# Fitting a helical minibinder to a cellobiose-specific IIA protein

A helical surface that mixes oily and charged side chains poses a chemical problem. Nonpolar groups gain from being covered, whereas charged groups pay for any water they lose unless a suitable partner replaces it. The site considered here, on the cellobiose-specific IIA component of a bacterial phosphotransferase system, is such a surface.

Target sequence: MNSEKLQQIAFELILSSGDARTLVHEAFKKMREDQFNEADEKINAANDSIVQAHKAQTGLLQSYANGDKIEMEILMVHAQDHLMTTITLKEVAAELLLMYQKNFELVK

The binder has 87 residues arranged in two helices, and in its starting form it cannot be placed on the target with confidence.

Starting sequence: NLKEELKELFAEMNRLDDKMKEVMDKHMARVGKIFKQTEENPKDKEKQKELEEEDLKARKDDLGGFESVTKAILETMKKIREVWKKM

Structure prediction before any mutation:
Amino acid sequence: MNSEKLQQIAFELILSSGDARTLVHEAFKKMREDQFNEADEKINAANDSIVQAHKAQTGLLQSYANGDKIEMEILMVHAQDHLMTTITLKEVAAELLLMYQKNFELVK
Amino acid sequence: NLKEELKELFAEMNRLDDKMKEVMDKHMARVGKIFKQTEENPKDKEKQKELEEEDLKARKDDLGGFESVTKAILETMKKIREVWKKM
């Protein structure tokens, strides 16, 4: 896989992860507004964007497993870090939604 | 009382959510700047080495920020669950 193809995959990872992160932050706002169904919808949409980023990542791993030489570029390292931290943020948001919902029931 | 304690813990969670956004946005801005400089200097090997060193330092700092906020979120979640057990 050449450098231009790696940069394209890294860019796709960054864009999909960024879309997911935006949706997660919108979900936090919906949680604060007690709009829990809308928050859940945002978290599900974020997960869909993460799935698209994962597909691009899986394609890279399959090329590596098939013996292709893959030159790791600084951009690709950051793209992977961005994806992993975004996945972590989405998982935290899913747990926080449950906690915000329970708190709403307990303090109303 | 326990309801007031929950209010304070969720207020802390709101602050931590905002802090996480700040950490992630700062990281993205730093990566973008380094990437732009890398593209502007494609054949300058000395500049590329400088950018790689700058990138490693920035990644370490930003990962530290992400880990710190994540830990604080998890600790706050634990405290919320402890209050729930008393209710």

Structures and outcomes alike are computed, and none has been confirmed by experiment. Each variant introduces a mutation into the running best binder and is compared with it.

## 1. K21Q

Binder K21, in helix 1, becomes a neutral glutamine. Without a dependable placement of the starting design, the lysine has no assignable partners. Predicted binding is essentially unchanged, and the starting design remains the running best. The variant's position on the target is also uncertain, so no structural explanation is available.

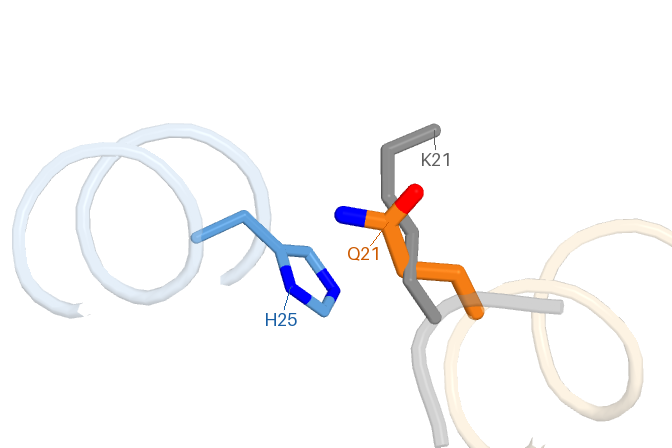
K21Q with target H25, showing the old side chain in gray, the new one in orange and the target residue in blue. These views use one predicted model apiece and draw its polar contacts as dashes; a bond that most other predictions lack is treated as absent in the text.

## 2. R59I

In helix 2, binder R59, whose contacts are likewise unknown, gives way to a branched, nonpolar isoleucine. The mutation is predicted to be harmful and is dropped. Neither complex is modelled reliably enough for contacts to explain the difference.

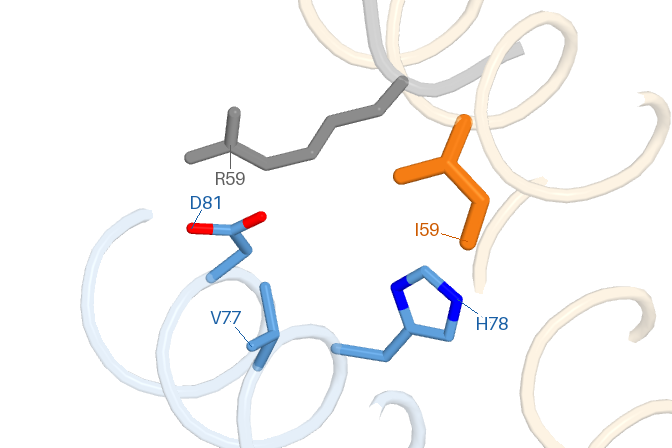
R59I with target V77, H78 and D81.

## 3. D17L

Binder D17 in helix 1, also without trustworthy contacts, trades its carboxylate for the hydrocarbon of leucine. The modelled interface improves greatly, and D17L is carried forward.

The binder now takes a defined position, with L17 against target F28 and L96. Burying an aspartate between these nonpolar side chains would strip water from a charge without compensating it. Leucine probably removes that penalty and supplies hydrophobic packing as well.

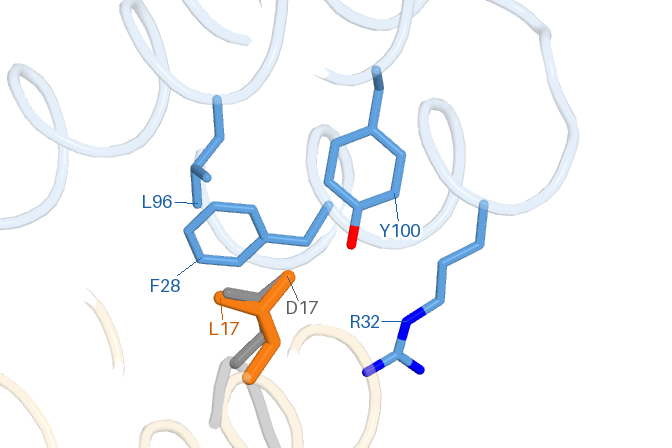
D17L with target F28, R32, L96 and Y100.

## 4. L17F

Binder L17, resting on target F28 and L96, is enlarged to phenylalanine. This is expected to reduce affinity, so leucine stays. The ring reaches the same target residues, which suggests that shape matters along with hydrophobicity: a broad, rigid ring may fit this patch less well.

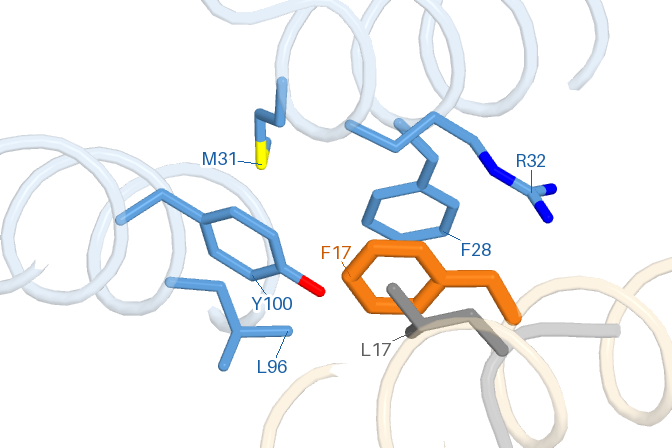
L17F with target F28, M31, R32, L96 and Y100.

## 5. E52D

Binder E52 in helix 2 lies against target I74, and aspartate shortens it while preserving the charge. Predicted binding is about the same, and the mutation is not kept. D52 still meets target I74. Elsewhere, a salt bridge between binder D25 and target R21 disappears, apparently at little cost.

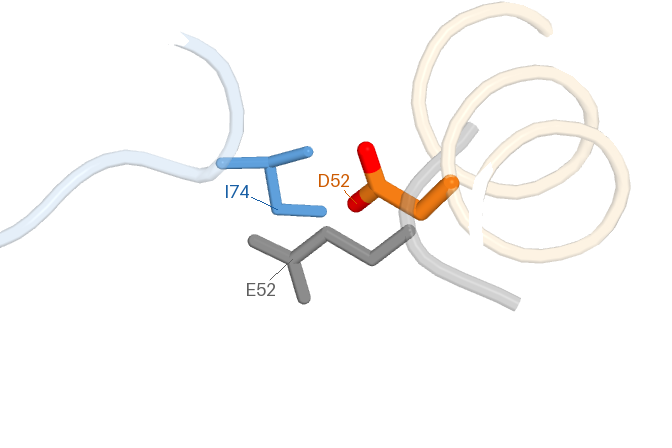
E52D with target I74.

## 6. D18Y

Tyrosine replaces binder D18, a helix 1 residue that forms a salt bridge with target R32. The modelled interface deteriorates, and D18 is retained.

Y18 leans on target R32 without pairing with its charge. Binder L17 gains contact with target Y100, while binder M24 loses a backbone hydrogen bond to target R21. The lost charge pair or the added bulk could be responsible, and this variant alone cannot separate them.

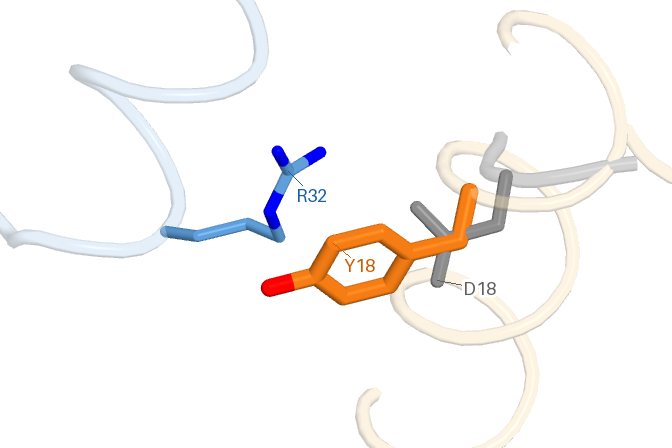
D18Y with target R32.

## 7. R81L

Binder R81 in helix 2, salt-bridged to target E95, becomes leucine. Predicted binding is reduced, so the arginine stays. L81 finds no lasting partner, and a new contact between binder R59 and target V77 does not compensate. Leucine probably lacks both the reach and the charge to engage the glutamate.

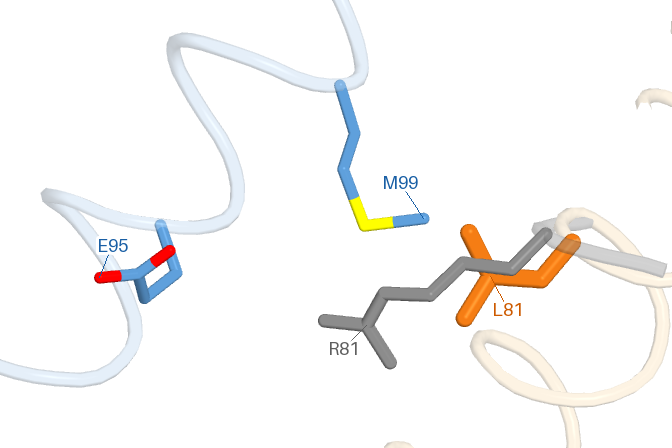
R81L with target E95 and M99.

## 8. M24E

Binder M24 in helix 1 touches target R21, T85 and L89 and makes a backbone hydrogen bond to that arginine. Replacing it with glutamate is expected to enhance affinity, and the running best becomes D17L/M24E.

E24 lies against target R21 and H25, forming a salt bridge with the first and a hydrogen bond with the second. Binder D25 loses its bridge to target R21, and binder F66 leaves target T85. The new polar interactions seem to outweigh these losses and the methionine's packing.

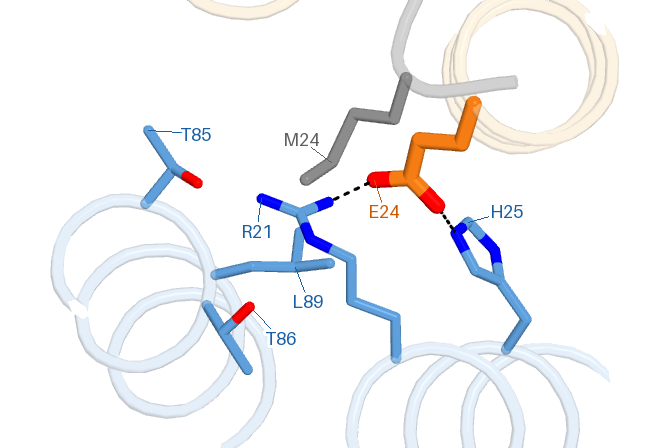
M24E with target R21, H25, T85, T86 and L89.

## 9. T38M

Binder T38 in helix 1, which only grazes target Q7, becomes a longer methionine. The mutation is predicted to be harmless but brings no clear gain and is left out. M38 merely brushes target L75, while binder L56 picks up target I74. Position 38 may be too peripheral to matter much.

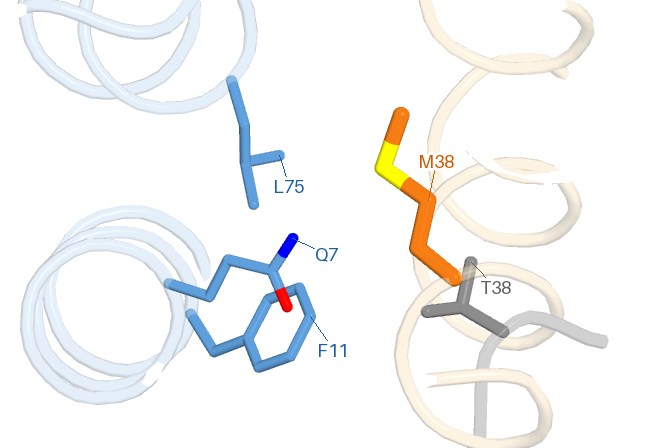
T38M with target Q7, F11 and L75.

## 10. D62F

Phenylalanine replaces binder D62, a helix 2 residue with no persistent target contact. Predicted binding is improved, making D17L/M24E/D62F the running best.

F62 settles on target T85, and binder F66 returns there too. Binder M20 gains target L89, and the packing of binder R59 shifts from target H78 to target D81. The benefit could come from the ring, or from removing a negative charge near the stretch of target helix that carries D81.

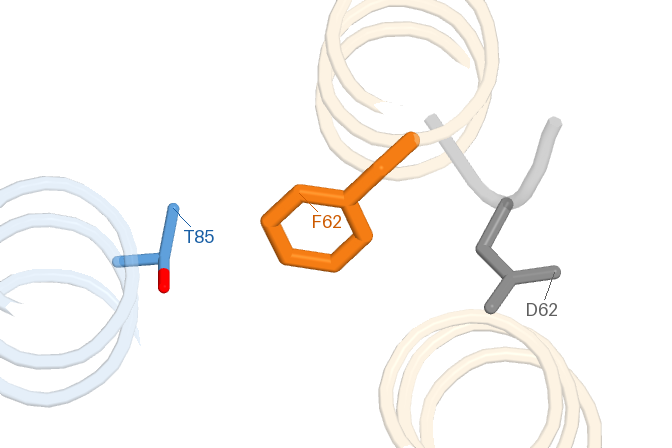
D62F with target T85.

## 11. N14Y

Binder N14 in helix 1 rests against target R32 and hydrogen-bonds to target Y100. With tyrosine in its place, the modelled interface deteriorates sharply, and N14 is kept.

Y14 still touches target R32, but the hydrogen bond is gone, and binder M13 also loses its contact with target Y100. The large ring probably cannot reproduce the compact amide's geometry and disturbs the neighboring packing.

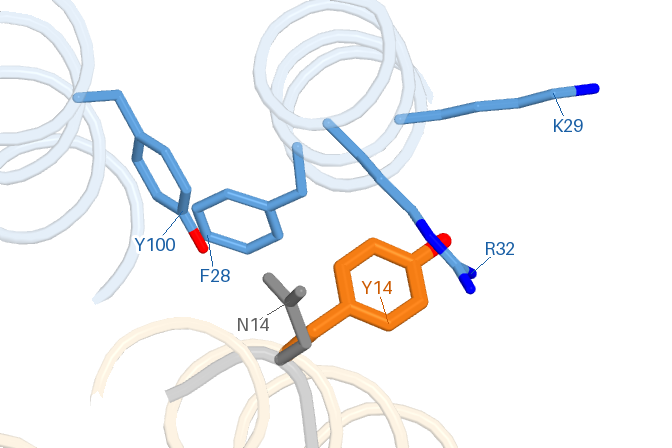
N14Y with target F28, K29, R32 and Y100.

## 12. D18Q

Binder D18, the salt-bridge partner of target R32, now becomes glutamine. Predicted binding hardly moves, and the running best keeps its aspartate. Q18 makes no sustained target contact, so the bridge appears dispensable. The predicted harm from D18Y therefore more likely reflects the aromatic bulk than the missing charge.

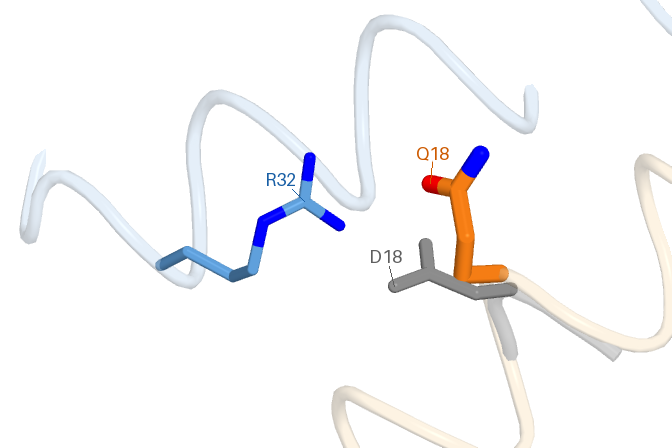
D18Q with target R32.

## 13. F62S

Binder F62, which covers target T85, shrinks to serine. The change is predicted to be harmless, though with no clear advantage, so F62 remains.

S62 has no stable partner on the target, and binder R59 regains target H78. Since a small polar residue does about as well as the ring, the gain from D62F probably owes more to removing aspartate than to adding phenylalanine.

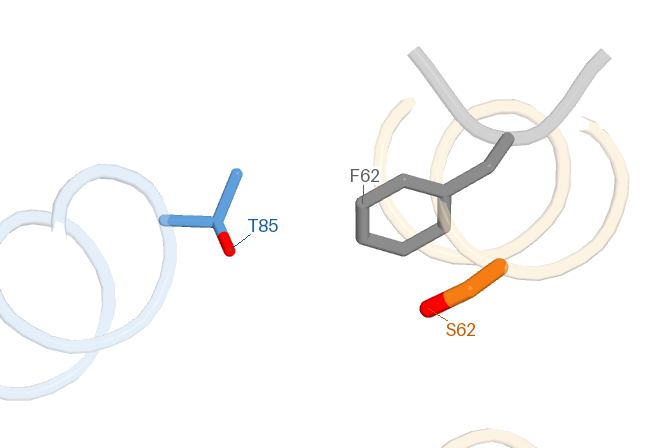
F62S with target T85.

## 14. E24L

Leucine replaces binder E24, which pairs with the charge of target R21 and hydrogen-bonds to target H25. The mutation is expected to reduce affinity and is discarded.

L24 still lies against target R21 but makes neither polar interaction, and binder M20 loses target L89. Both methionine and leucine fall short of glutamate here, supporting the inference that this spot rewards polar complementarity over nonpolar cover.

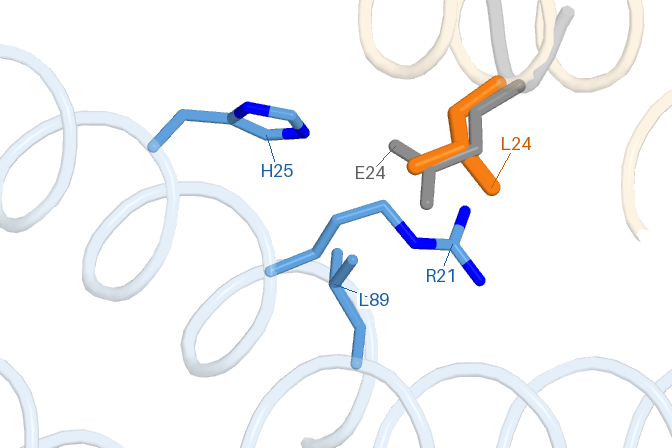
E24L with target R21, H25 and L89.

## 15. K3R

Near the start of helix 1, binder K3 makes only glancing contact with target L106. Arginine leaves predicted binding effectively unchanged and is not adopted. R3 hydrogen-bonds to the backbone of target L106, but at the edge of an interface such a bond may do little more than replace one to water.

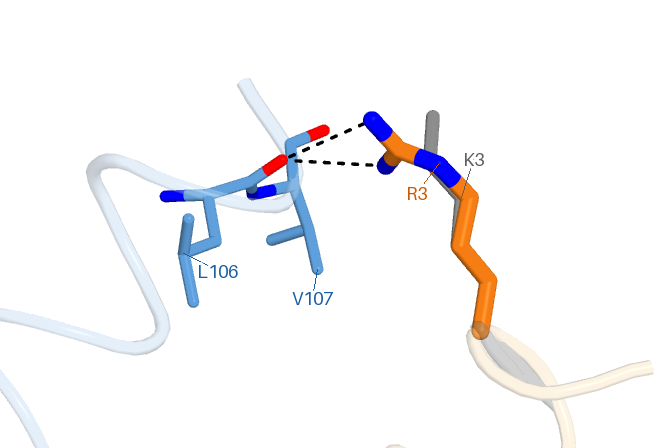
K3R with target L106 and V107.

## 16. D55E

Binder D55 in helix 2, in contact with target I74, is lengthened to glutamate. The modelled interface is about as good as before, and D55 stays. E55 meets the same isoleucine, so the extra methylene seems to add nothing useful.

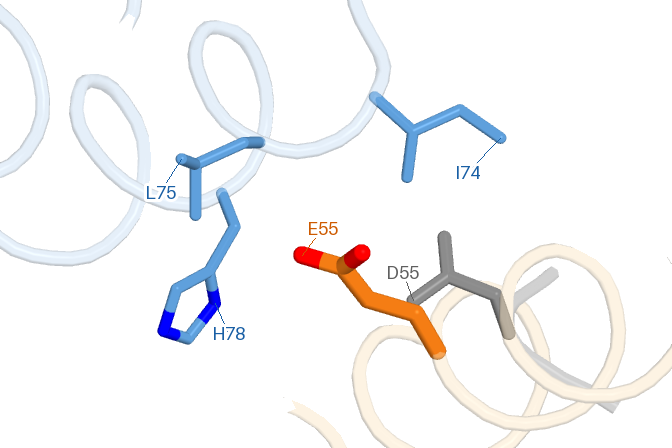
D55E with target I74, L75 and H78.

## 17. F10W

Binder F10 in helix 1 sits against target M99, Y100 and N103. Enlarging it to tryptophan is expected to leave affinity much the same, and F10 is retained.

W10 keeps those partners and adds a hydrogen bond to target N103, which binder W84 now also touches and hydrogen-bonds to. However, binder M13 loses target Y100. The gains and the loss may roughly cancel.

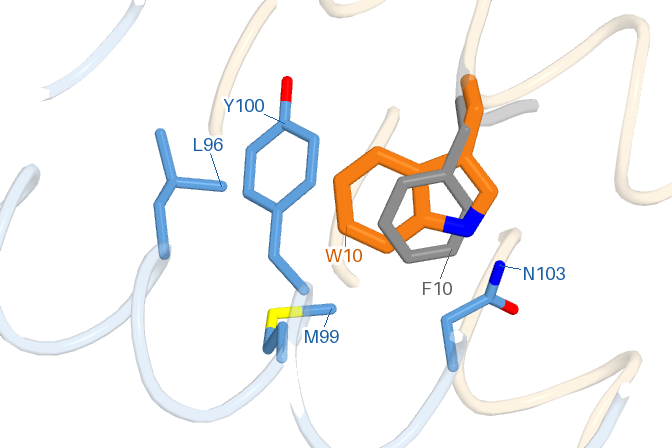
F10W with target L96, M99, Y100 and N103.

## 18. I73V

Binder I73 in helix 2, just within reach of target V92, is trimmed to valine. This is predicted to be neither helpful nor harmful, and the running best stands. V73 has the same marginal contact, suggesting that the deleted carbon contributes little.

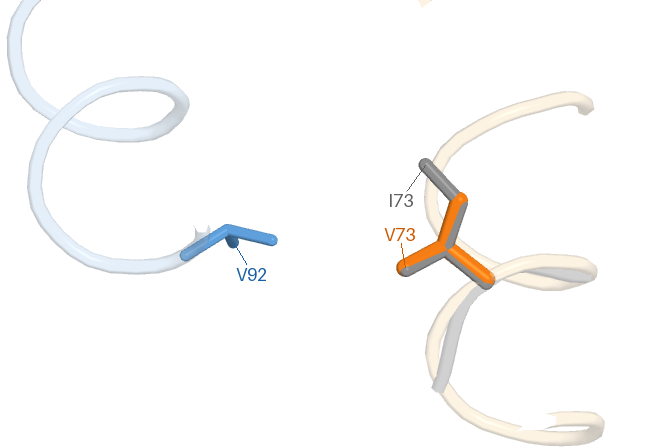
I73V with target V92.

## 19. R59N

Binder R59 lies along target V77 and D81 and forms a salt bridge with the latter. With asparagine here, predicted binding is roughly unchanged, so R59 stays.

N59 touches target H78 and D81 and hydrogen-bonds to the aspartate, while binder F35 gains target I14. A neutral donor can apparently stand in for the charge. Isoleucine offers neither, which might explain R59I, although that variant's uncertain placement weakens the comparison.

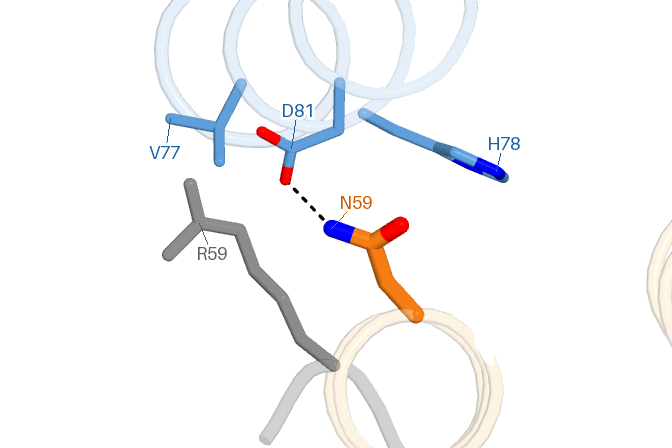
R59N with target V77, H78 and D81.

## What this target wants from a binder

The overall best design is D17L/M24E/D62F. Its predicted binding is greatly improved over the start, and its interface is modelled with confidence.

Final sequence: NLKEELKELFAEMNRLLDKMKEVEDKHMARVGKIFKQTEENPKDKEKQKELEEEDLKARKDFLGGFESVTKAILETMKKIREVWKKM

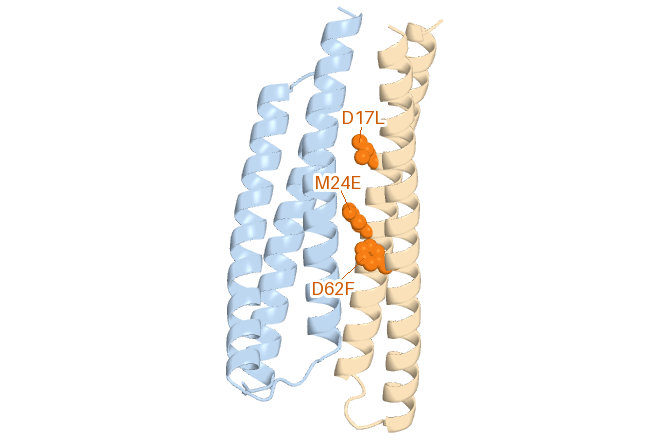
The whole final complex, with the target in pale blue, the binder in pale orange and the side chains introduced by D17L/M24E/D62F as orange spheres.

The predictions favor a hydrophobic anchor at binder position 17, facing target F28 and L96, where leucine does better than phenylalanine and far better than aspartate. Binder F10, M13, M77, I80 and W84 extend the packing along the target helix bearing L96, M99 and Y100. Farther along the site, binder M20, M28, V31, F35, L63 and F66 cover the stretch from target L75 to L89. Of these supporting positions only 10 is varied, so the importance of the others is inferred from structure alone.

Specific polar partners are favored alongside this packing: a compact asparagine at binder position 14 for target Y100, and a glutamate at position 24 for target R21 and H25. Arginine is preferred to leucine at binder position 81, although its bridge to target E95 is not among the final design's contacts. Binder position 59 accepts either arginine or asparagine as a partner for target D81, and position 62 seems mainly to need freedom from aspartate.

The predictions argue against aspartate at binder positions 17 and 62, aromatic bulk at 14, 17 and 18, and nonpolar replacements at 24, 81 and, less certainly, 59. Conservative changes at the margins make little difference. Overall, they favor matching each side chain's size and polarity to the target residues it faces over simply adding contacts.